The binder covered a mixed surface on an ABC transporter ATP-binding protein from Bacteroidales, where loops, helices and strands presented aromatic and aliphatic side chains among scattered charges. Every structure and binding outcome described here was predicted by computer, and none was measured.

Target sequence: MLHINNACIAFGTEVLFSGFEMKLEKGETACIVGQSGCGKTSLLNAVMGFVPLYEGTIKVGGTLLDKSTIDLVRRQIAWIPQELALPFEWVKEMVSLPFELKVNRSVPFSEERLFMCFDELGLEHELYFKRVNEVSGGQRQRIMLAVAALLNKPLIVIDEPTSALDTGSTDKVLAFFRRQAEKGAAVLAVSHDKDFASGCHYLIEL

Starting binder: SREKLNRLIPKIWFANMFAEDILDDINDPNDSPELKKAKRELKDIEDKLFDAAGDEKKMAKYHKQMLAKIAEINELARQQ

The two are predicted to dock like this:
């Protein structure tokens, strides 16, 4: 599902990392671990086509990522960044808009399915009716993780899924990842939390 | 700085999700001439970004241009 070969990311004279390789198949979960500033977020941004590789290649679903394929690659990915500065007033708007996009119209929105995901992630159903600014960053990230699961994307990518969570919520996120993998998704996280990462099928050091 | 870039990229992604015309077809024959031009310009900026590997200043520049162009495209699409 995801193949990264000989990847190098650089900014000016600073090389964040080089020679990075990984593979992640459908039905598998992986977590990339590393120290703050080592390039974990930049690597996810490269998979999304927002940070070009200095060297190496990325393939998503067998498609090589480049100028001509970037839209095809992005359509296969549900991406949840660490900080969500969302332009929505209401959580309802935030969760329903992805299902209104032409690329996603084959997947109907269902409040019932959303609330089942909320239960799995330890989220109260009342959050759905709140303003976005009344919901914590960790709650917003888990809400978007639920949306990503319902979109049935073959690759789910999430940045620091546990940074604002207690241990009980962290365990629920890990169980949710396993459930998405059991349904045939590939799930990739980046984190500094090695205990969380050890609960994935693969722990990968950056 | 990389930190500014990392904060900007999620804004670009979520703006792309609202710009339905960007995600579907940059050559939609039903688009106005202004909208068609704006979509081609966004593609040109994205191509320049891919050529800017390793250049922090150019990458930051093109990311800001992408966000501004997506906002322009959304406004043009609403006027249609």
């Amino acid at each position: 599902m995801l193949h990264i070969n000989n990847a190098c990311i650089a900014f000016g004279t600073e090389v964040l990392f080089s020679g990075f390789e990984m593979k992640l198949e459908k039905g598998e979960t992986a977590c990339i671990v590393g120290q703050s500033g080592c390039g974990k977020t930049s690597l996810l941004n490269a998979v999304m086509g927002f940070v070009p590789l200095y060297e190496g290649t990325i393939k998503v679903g067998g498609t090589l990522l480049d100028k001509s394929t970037i839209d095809l690659v992005r359509r296969q990915i549900a991406w949840i960044p660490q900080e969500l500065a969302l332009p929505f007033e209401w959580v309802k708007e935030m969760v329903s808009l992805p299902f209104e996009l032409k690329v996603n119209r084959s997947v109907p929105f269902s409040e019932e399915r959303l609330f089942m995901c909320f239960d799995e992630l330890g989220l109260e159903h009342e959050l759905y009716f709140k303003r976005v600014n009344e919901v914590s960053g960790g709650q917003r990230q888990r809400i978007m993780l639920a949306v990503a699961a319902l979109l049935n994307k073959p690759l789910i990518v999430i940045d620091e899924p546990t940074s604002a969570l207690d241990t009980g919520s962290t365990d629920k996120v890990l169980a949710f990842f396993r459930r998405q993998a059991e349904k045939g998704a590939a799930v990739l996280a980046v984190s500094h939390d090695k205990d969380f990462a050890s609960g994935c099928h693969y722990l990968i050091e950056l | 700085s990389r930190e500014k870039l990392n904060r900007l990229i999620p804004k670009i992604w979520f703006a792309n999700m609202f710009a339905e015309d960007i995600l579907d077809d940059i050559n939609d024959p039903n688009d106005s001439p202004e909208l068609k031009k704006a979509k081609r310009e966004l593609k040109d900026i994205e191509d320049k970004l891919f050529d800017a590997a390793g250049d922090e200043k150019k990458m930051a520049k093109y990311h800001k241009q992408m966000l501004a162009k997506i906002a322009e495209i959304n406004e043009l699409a609403r006027q249609q």

The 80-residue minibinder laid its first helix across target Phe11, Asn45, Phe50, Trp79 and Leu97. Its second helix met target Lys67, Ile70 and Arg74, and its third reached the loop carrying target Phe50. Each mutant was compared with the parent sequence, meaning the best design up to that point.

## Positions 14 and 17

Methionine in place of Phe14, with leucine in place of Met17, left predicted affinity about level. On the first helix, position 14 still touched target Leu86, while position 17 traded target Pro98 for Leu101. One set of hydrophobic contacts apparently substituted for another, and neither swap was kept.

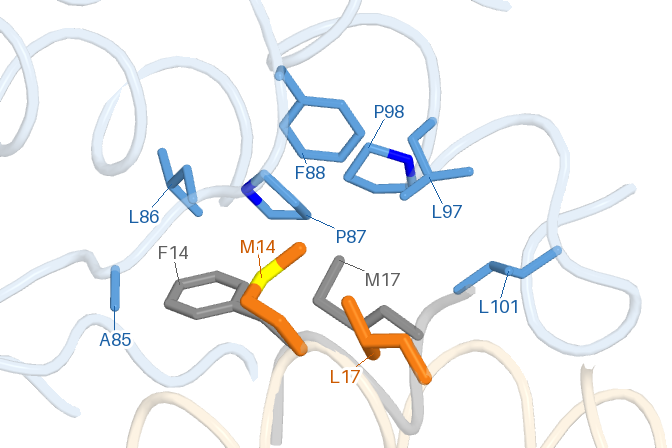
Methionine in place of Phe14 and leucine in place of Met17, with old side chains gray, new ones orange, and target residues including Leu86, Pro98 and Leu101 blue. Each close-up shows one of several predicted models, with close polar atoms joined by dashes; the discussion ignores those that don't recur across predictions.

## Positions 24 and 63

Tyrosines in place of Asp24 and His63 made little predicted difference and were dropped. Position 24 left target Lys102 for Arg75 and Val103. On the third helix, Tyr63 preserved the hydrogen bond to the backbone of target Phe50 and added packing there, but binder Leu49 lost contact with that residue.

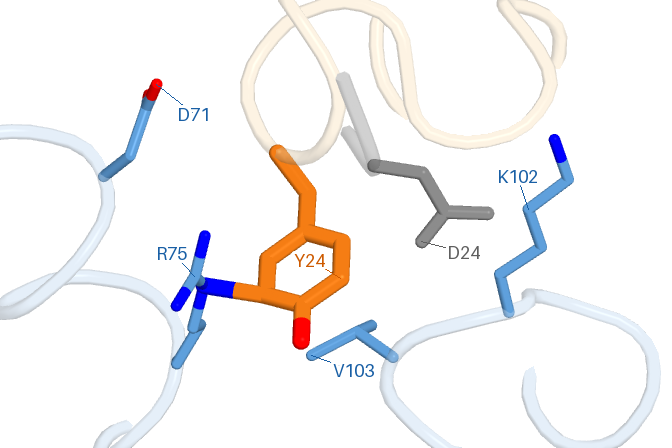
Tyrosine in place of Asp24, near target Arg75, Lys102 and Val103.

## Position 18

Leucine in place of Phe18 brought a large predicted gain and entered the parent sequence. The ring had touched target Pro87, Phe88 and Leu97, whereas leucine touched only Leu97, and binder Glu20 gained a salt bridge to target Arg75. The smaller side chain may have let the first helix settle more comfortably.

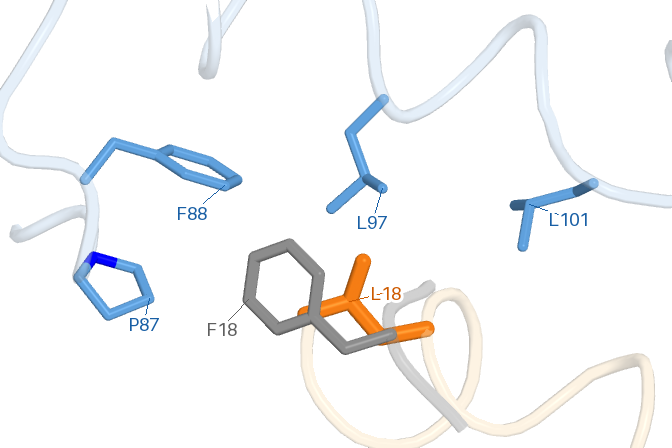
Leucine in place of Phe18, beside target Pro87, Phe88 and Leu97.

## Positions 18 and 47

With phenylalanine in place of Leu18 and asparagine in place of Asp47, predicted affinity fell, and the parent sequence stood. The positions kept their respective target partners, Leu97 and Lys67, but binder Glu20 lost its salt bridge. The previous mutant made the ring the likelier cause, although the second-helix swap was never tested alone.

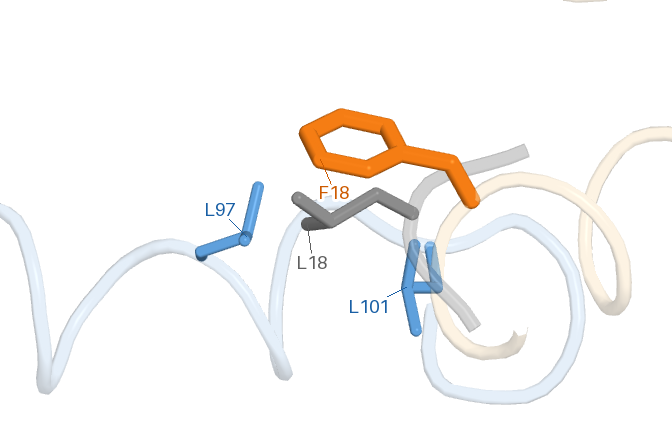
Phenylalanine in place of Leu18, beside target Leu97 and Leu101.

## Position 2

Aspartate in place of Arg2 was predicted to bind worse and was discarded. At the start of the first helix, it still touched target Phe11 and Leu16 and found a hydrogen bond to Ser42. It lost arginine's salt bridge to target Glu14 and hydrogen bond to the Gly37 backbone, suggesting that reach and positive charge mattered here.

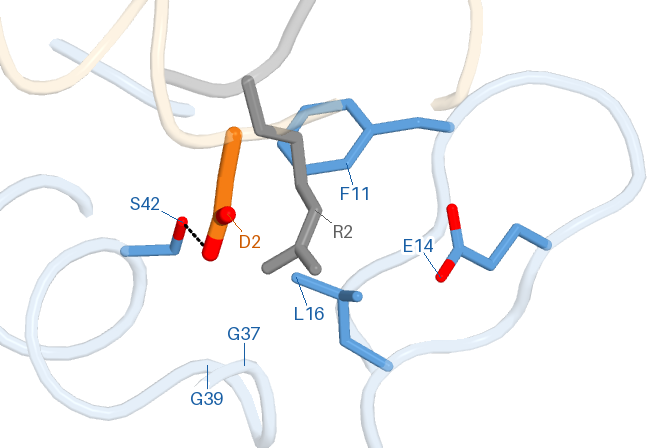
Aspartate in place of Arg2, among target Phe11, Glu14, Leu16, Gly37 and Ser42.

## Position 43

Threonine in place of Lys43 hardly moved predicted affinity and was not retained. The shorter residue on the second helix gave up a hydrogen bond to the backbone of target Lys67, and binder Asp51 lost its salt bridge to the same lysine. Both links seemed dispensable, perhaps because water competes well for such polar groups.

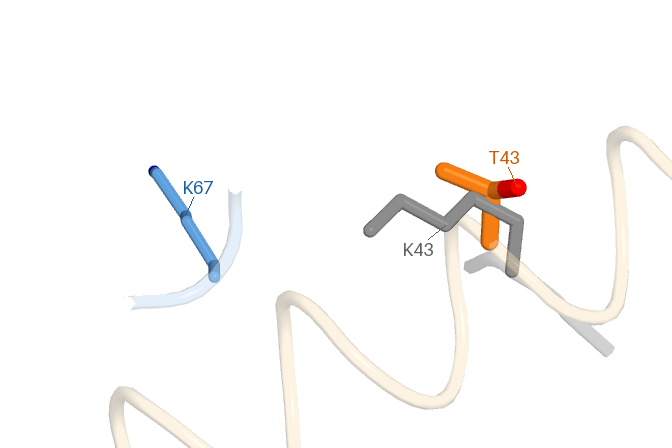
Threonine in place of Lys43, near target Lys67.

## Position 21

Glycine in place of Asp21 gave a predicted loss and was set aside. Aspartate had rested against target Leu101 and Lys102 and hydrogen-bonded to the latter's backbone. Glycine only grazed them, and binder Glu20 lost its salt bridge. Besides removing contacts, glycine's flexibility may have loosened the first helix.

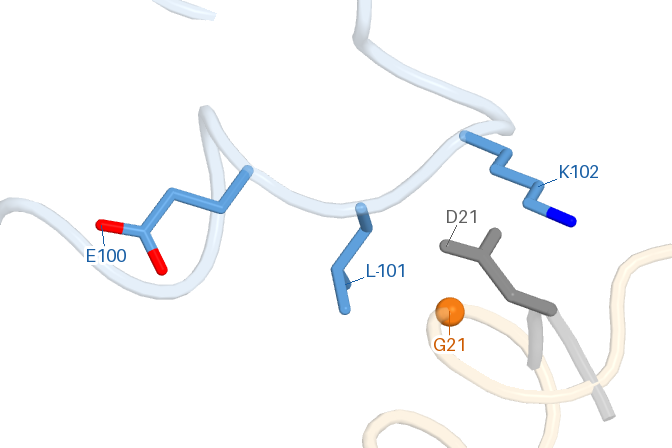
Glycine in place of Asp21, beside target Leu101 and Lys102.

## Position 6

Predicted affinity fell with serine in place of Asn6, so asparagine stayed. From the first helix, it had touched target Thr41 and hydrogen-bonded to Asn45, whereas serine made no lasting contact. Serine can form hydrogen bonds too, but was probably too short to span this gap.

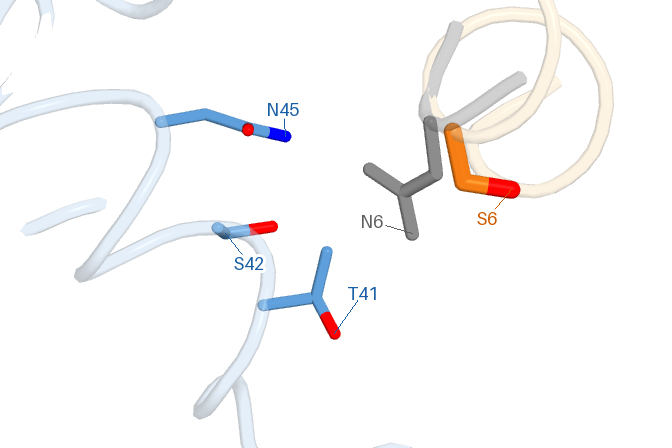
Serine in place of Asn6, facing target Thr41, Ser42 and Asn45.

## Positions 10 and 12

Leucine in place of Pro10 and valine in place of Ile12 produced a predicted gain, and both were carried forward. Leu10 kept target Pro81 but lost Trp79, and Val12 drew back from target Phe50. Further along the helix, binder Met17 gained target Leu97, and binder Glu20 moved from target Arg75 to Leu101 and the Lys102 backbone. The thinner local contacts did not explain the gain, and neither swap could be credited alone.

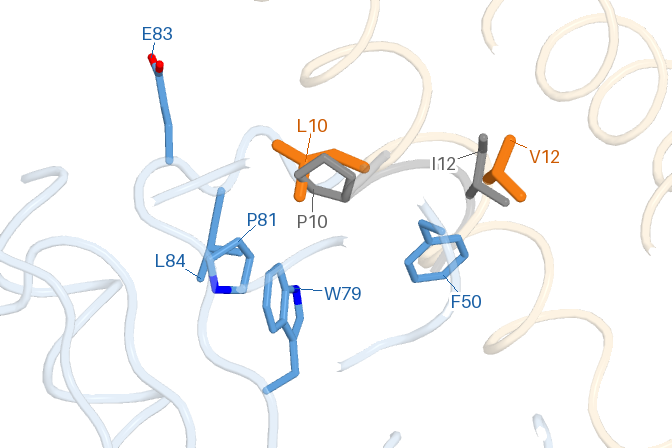
Leucine in place of Pro10 and valine in place of Ile12, near target Phe50, Trp79 and Pro81.

## Positions 12 and 46

Leucine in place of Val12, with arginine in place of Glu46, was predicted to bind much like the parent sequence, which stayed. The binder shifted, and Leu12 restored packing against target Phe50. On the second helix, position 46 exchanged a salt bridge to target Arg74 for one to Asp71, but now sat near Arg74's like charge. Attraction and repulsion may have cancelled.

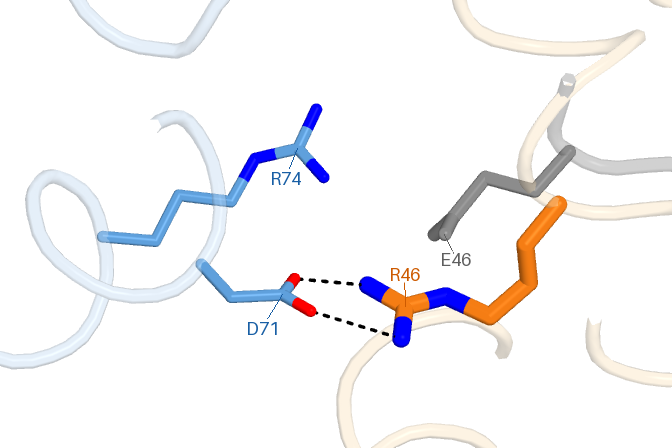
Arginine in place of Glu46, near target Asp71 and Arg74, with the old binder overlaid on the new pose.

## Positions 18 and 20

Phenylalanine in place of Leu18 and asparagine in place of Glu20 caused a large predicted loss, and neither was kept. The ring added contact with target Phe88, while binder Phe14 lost it. Asn20 gave up glutamate's contacts with target Leu101, Lys102 and Val103. Crowding at position 18 fitted the earlier results, though the two effects could not be separated.

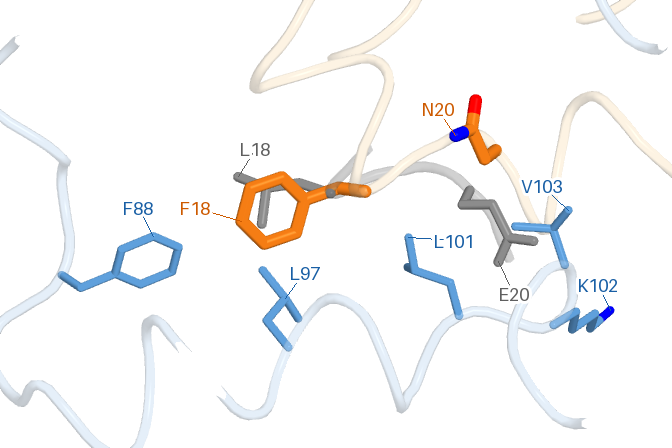
Phenylalanine in place of Leu18 and asparagine in place of Glu20, near target Phe88, Leu97, Leu101 and Lys102.

## Position 20

With glutamine in place of Glu20, predicted affinity held steady and the parent sequence was unchanged. Glutamine merely brushed target Leu101 and Val103, losing the hydrogen bonds to the target backbone. Binder Asp21 picked up contacts with target Leu101 and Lys102, so a neighbour may have compensated.

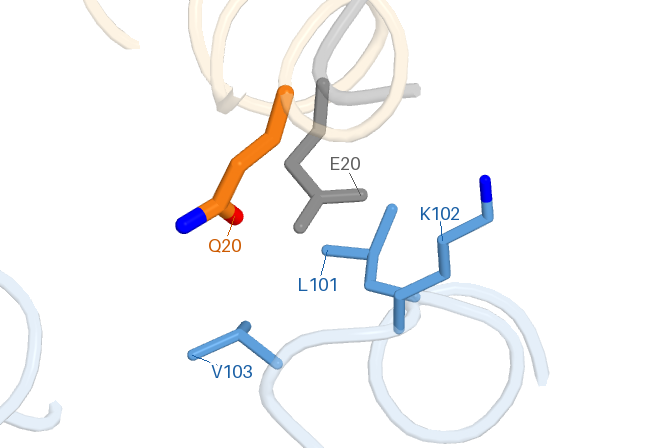
Glutamine in place of Glu20, beside target Leu101, Lys102 and Val103.

## Positions 10 and 50

Predicted affinity rose with proline in place of Leu10 and glutamine in place of the binder's Phe50, and both joined the parent sequence. In a shifted pose, Pro10 regained target Trp79. The second-helix phenylalanine had lain against target Gly49, Asp66, Lys67 and Ile70. Glutamine kept Ile70 and hydrogen-bonded to the Gly49 backbone and target Arg74. An amide plausibly suited this partly polar patch, although its effect was not isolated.

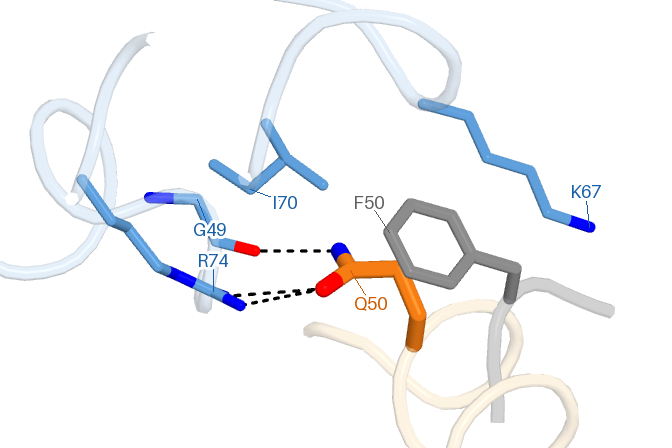
Glutamine in place of binder Phe50, near target Gly49, Ile70 and Arg74, with the old binder overlaid on the new pose.

## Position 27

Aspartate in place of Asn27 was neutral for predicted binding and was not adopted. This position in the loop after the first helix made no persistent target contact in either form, so the added charge presumably had little to act on.

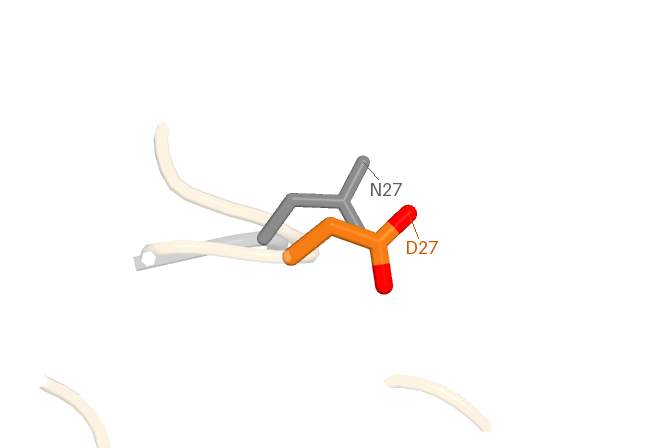
Aspartate in place of Asn27, with no target residue near enough to draw.

## Positions 7 and 50

A mutant with lysine in place of Arg7 and phenylalanine in place of Gln50 was predicted to bind worse and was dropped. Position 7 lost only a glancing contact with target Glu83. Phenylalanine lay against target Asp66, Lys67 and Ile70 but could not make glutamine's two hydrogen bonds. That again pointed to a preference for glutamine, though the lysine may have contributed.

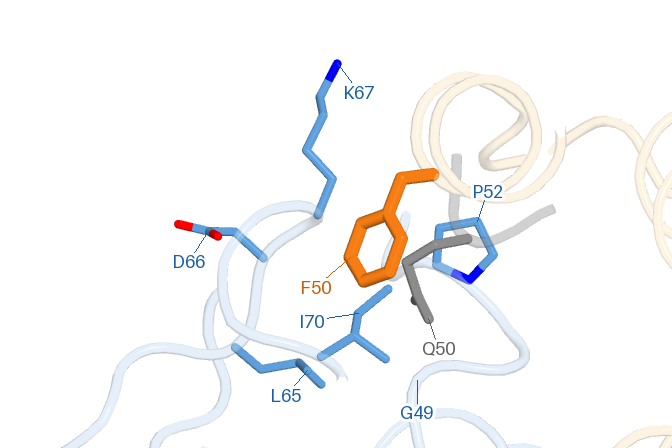
Phenylalanine in place of Gln50, near target Gly49, Asp66, Lys67 and Ile70, with the old binder overlaid on the new pose.

## Position 9

With glutamine in place of Ile9, predicted affinity fell sharply, so isoleucine remained. It had nestled among target Asn45, Phe50 and Trp79, and glutamine kept only Phe50. The binder shifted, and its Arg2, Leu5 and Pro10 each lost a contact, although new polar links formed nearby. This largely aromatic site probably needed a nonpolar partner to anchor the first helix.

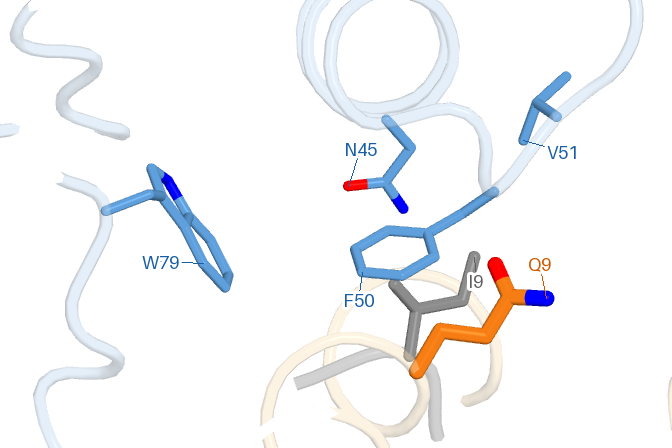
Glutamine in place of Ile9, among target Asn45, Phe50 and Trp79.

## Position 13

Valine in place of Trp13 left predicted binding essentially unchanged and was not taken up. One helical turn beyond binder Ile9, valine still reached target Phe50 and Trp79, although Ile9 lost touch with Trp79. A small hydrophobic side chain apparently served about as well as the large ring.

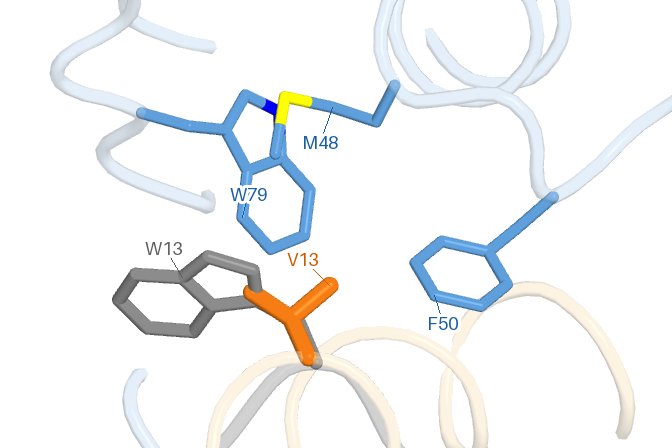
Valine in place of Trp13, beside target Met48, Phe50 and Trp79.

## The resulting design and the target's preferences

The best design overall was: SREKLNRLIPKVWFANMLAEDILDDINDPNDSPELKKAKRELKDIEDKLQDAAGDEKKMAKYHKQMLAKIAEINELARQQ

It carried valine in place of Ile12, leucine in place of Phe18 and glutamine in place of Phe50, with position 10 back at proline. It was predicted to bind far better than the start, through a confidently modelled interface.

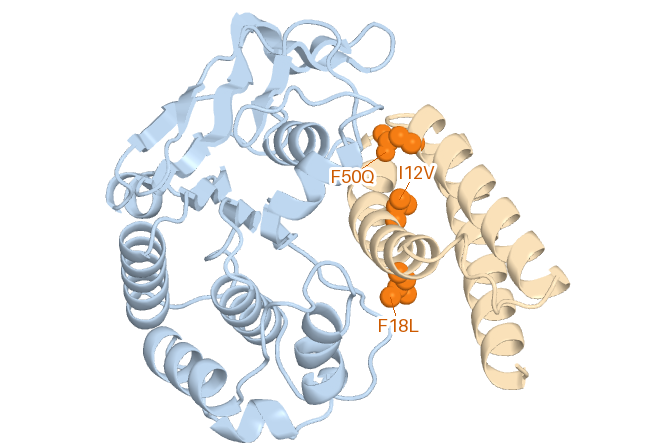
The whole final complex, with the target pale blue, the binder pale orange and side chains that differ from the start as orange spheres.

The predictions favored a first helix with hydrophobic Ile9 against target Phe50 and Trp79, and moderately sized Leu18 against target Leu97. Around these, they favored polar side chains able to reach their partners: binder Arg2 near target Glu14 and Gly37, Asn6 at target Asn45, and Asp21 at target Lys102. On the second helix they leaned toward Gln50, hydrogen-bonding to target Gly49 and Arg74, though that evidence came from paired swaps.

Binder positions 13, 20, 27 and 43 tolerated the single swaps tried. What the predictions disfavored was a polar residue at 9, an aromatic ring at 18 and probably at 50, an acid at 2, and shortened side chains at 6 and 21.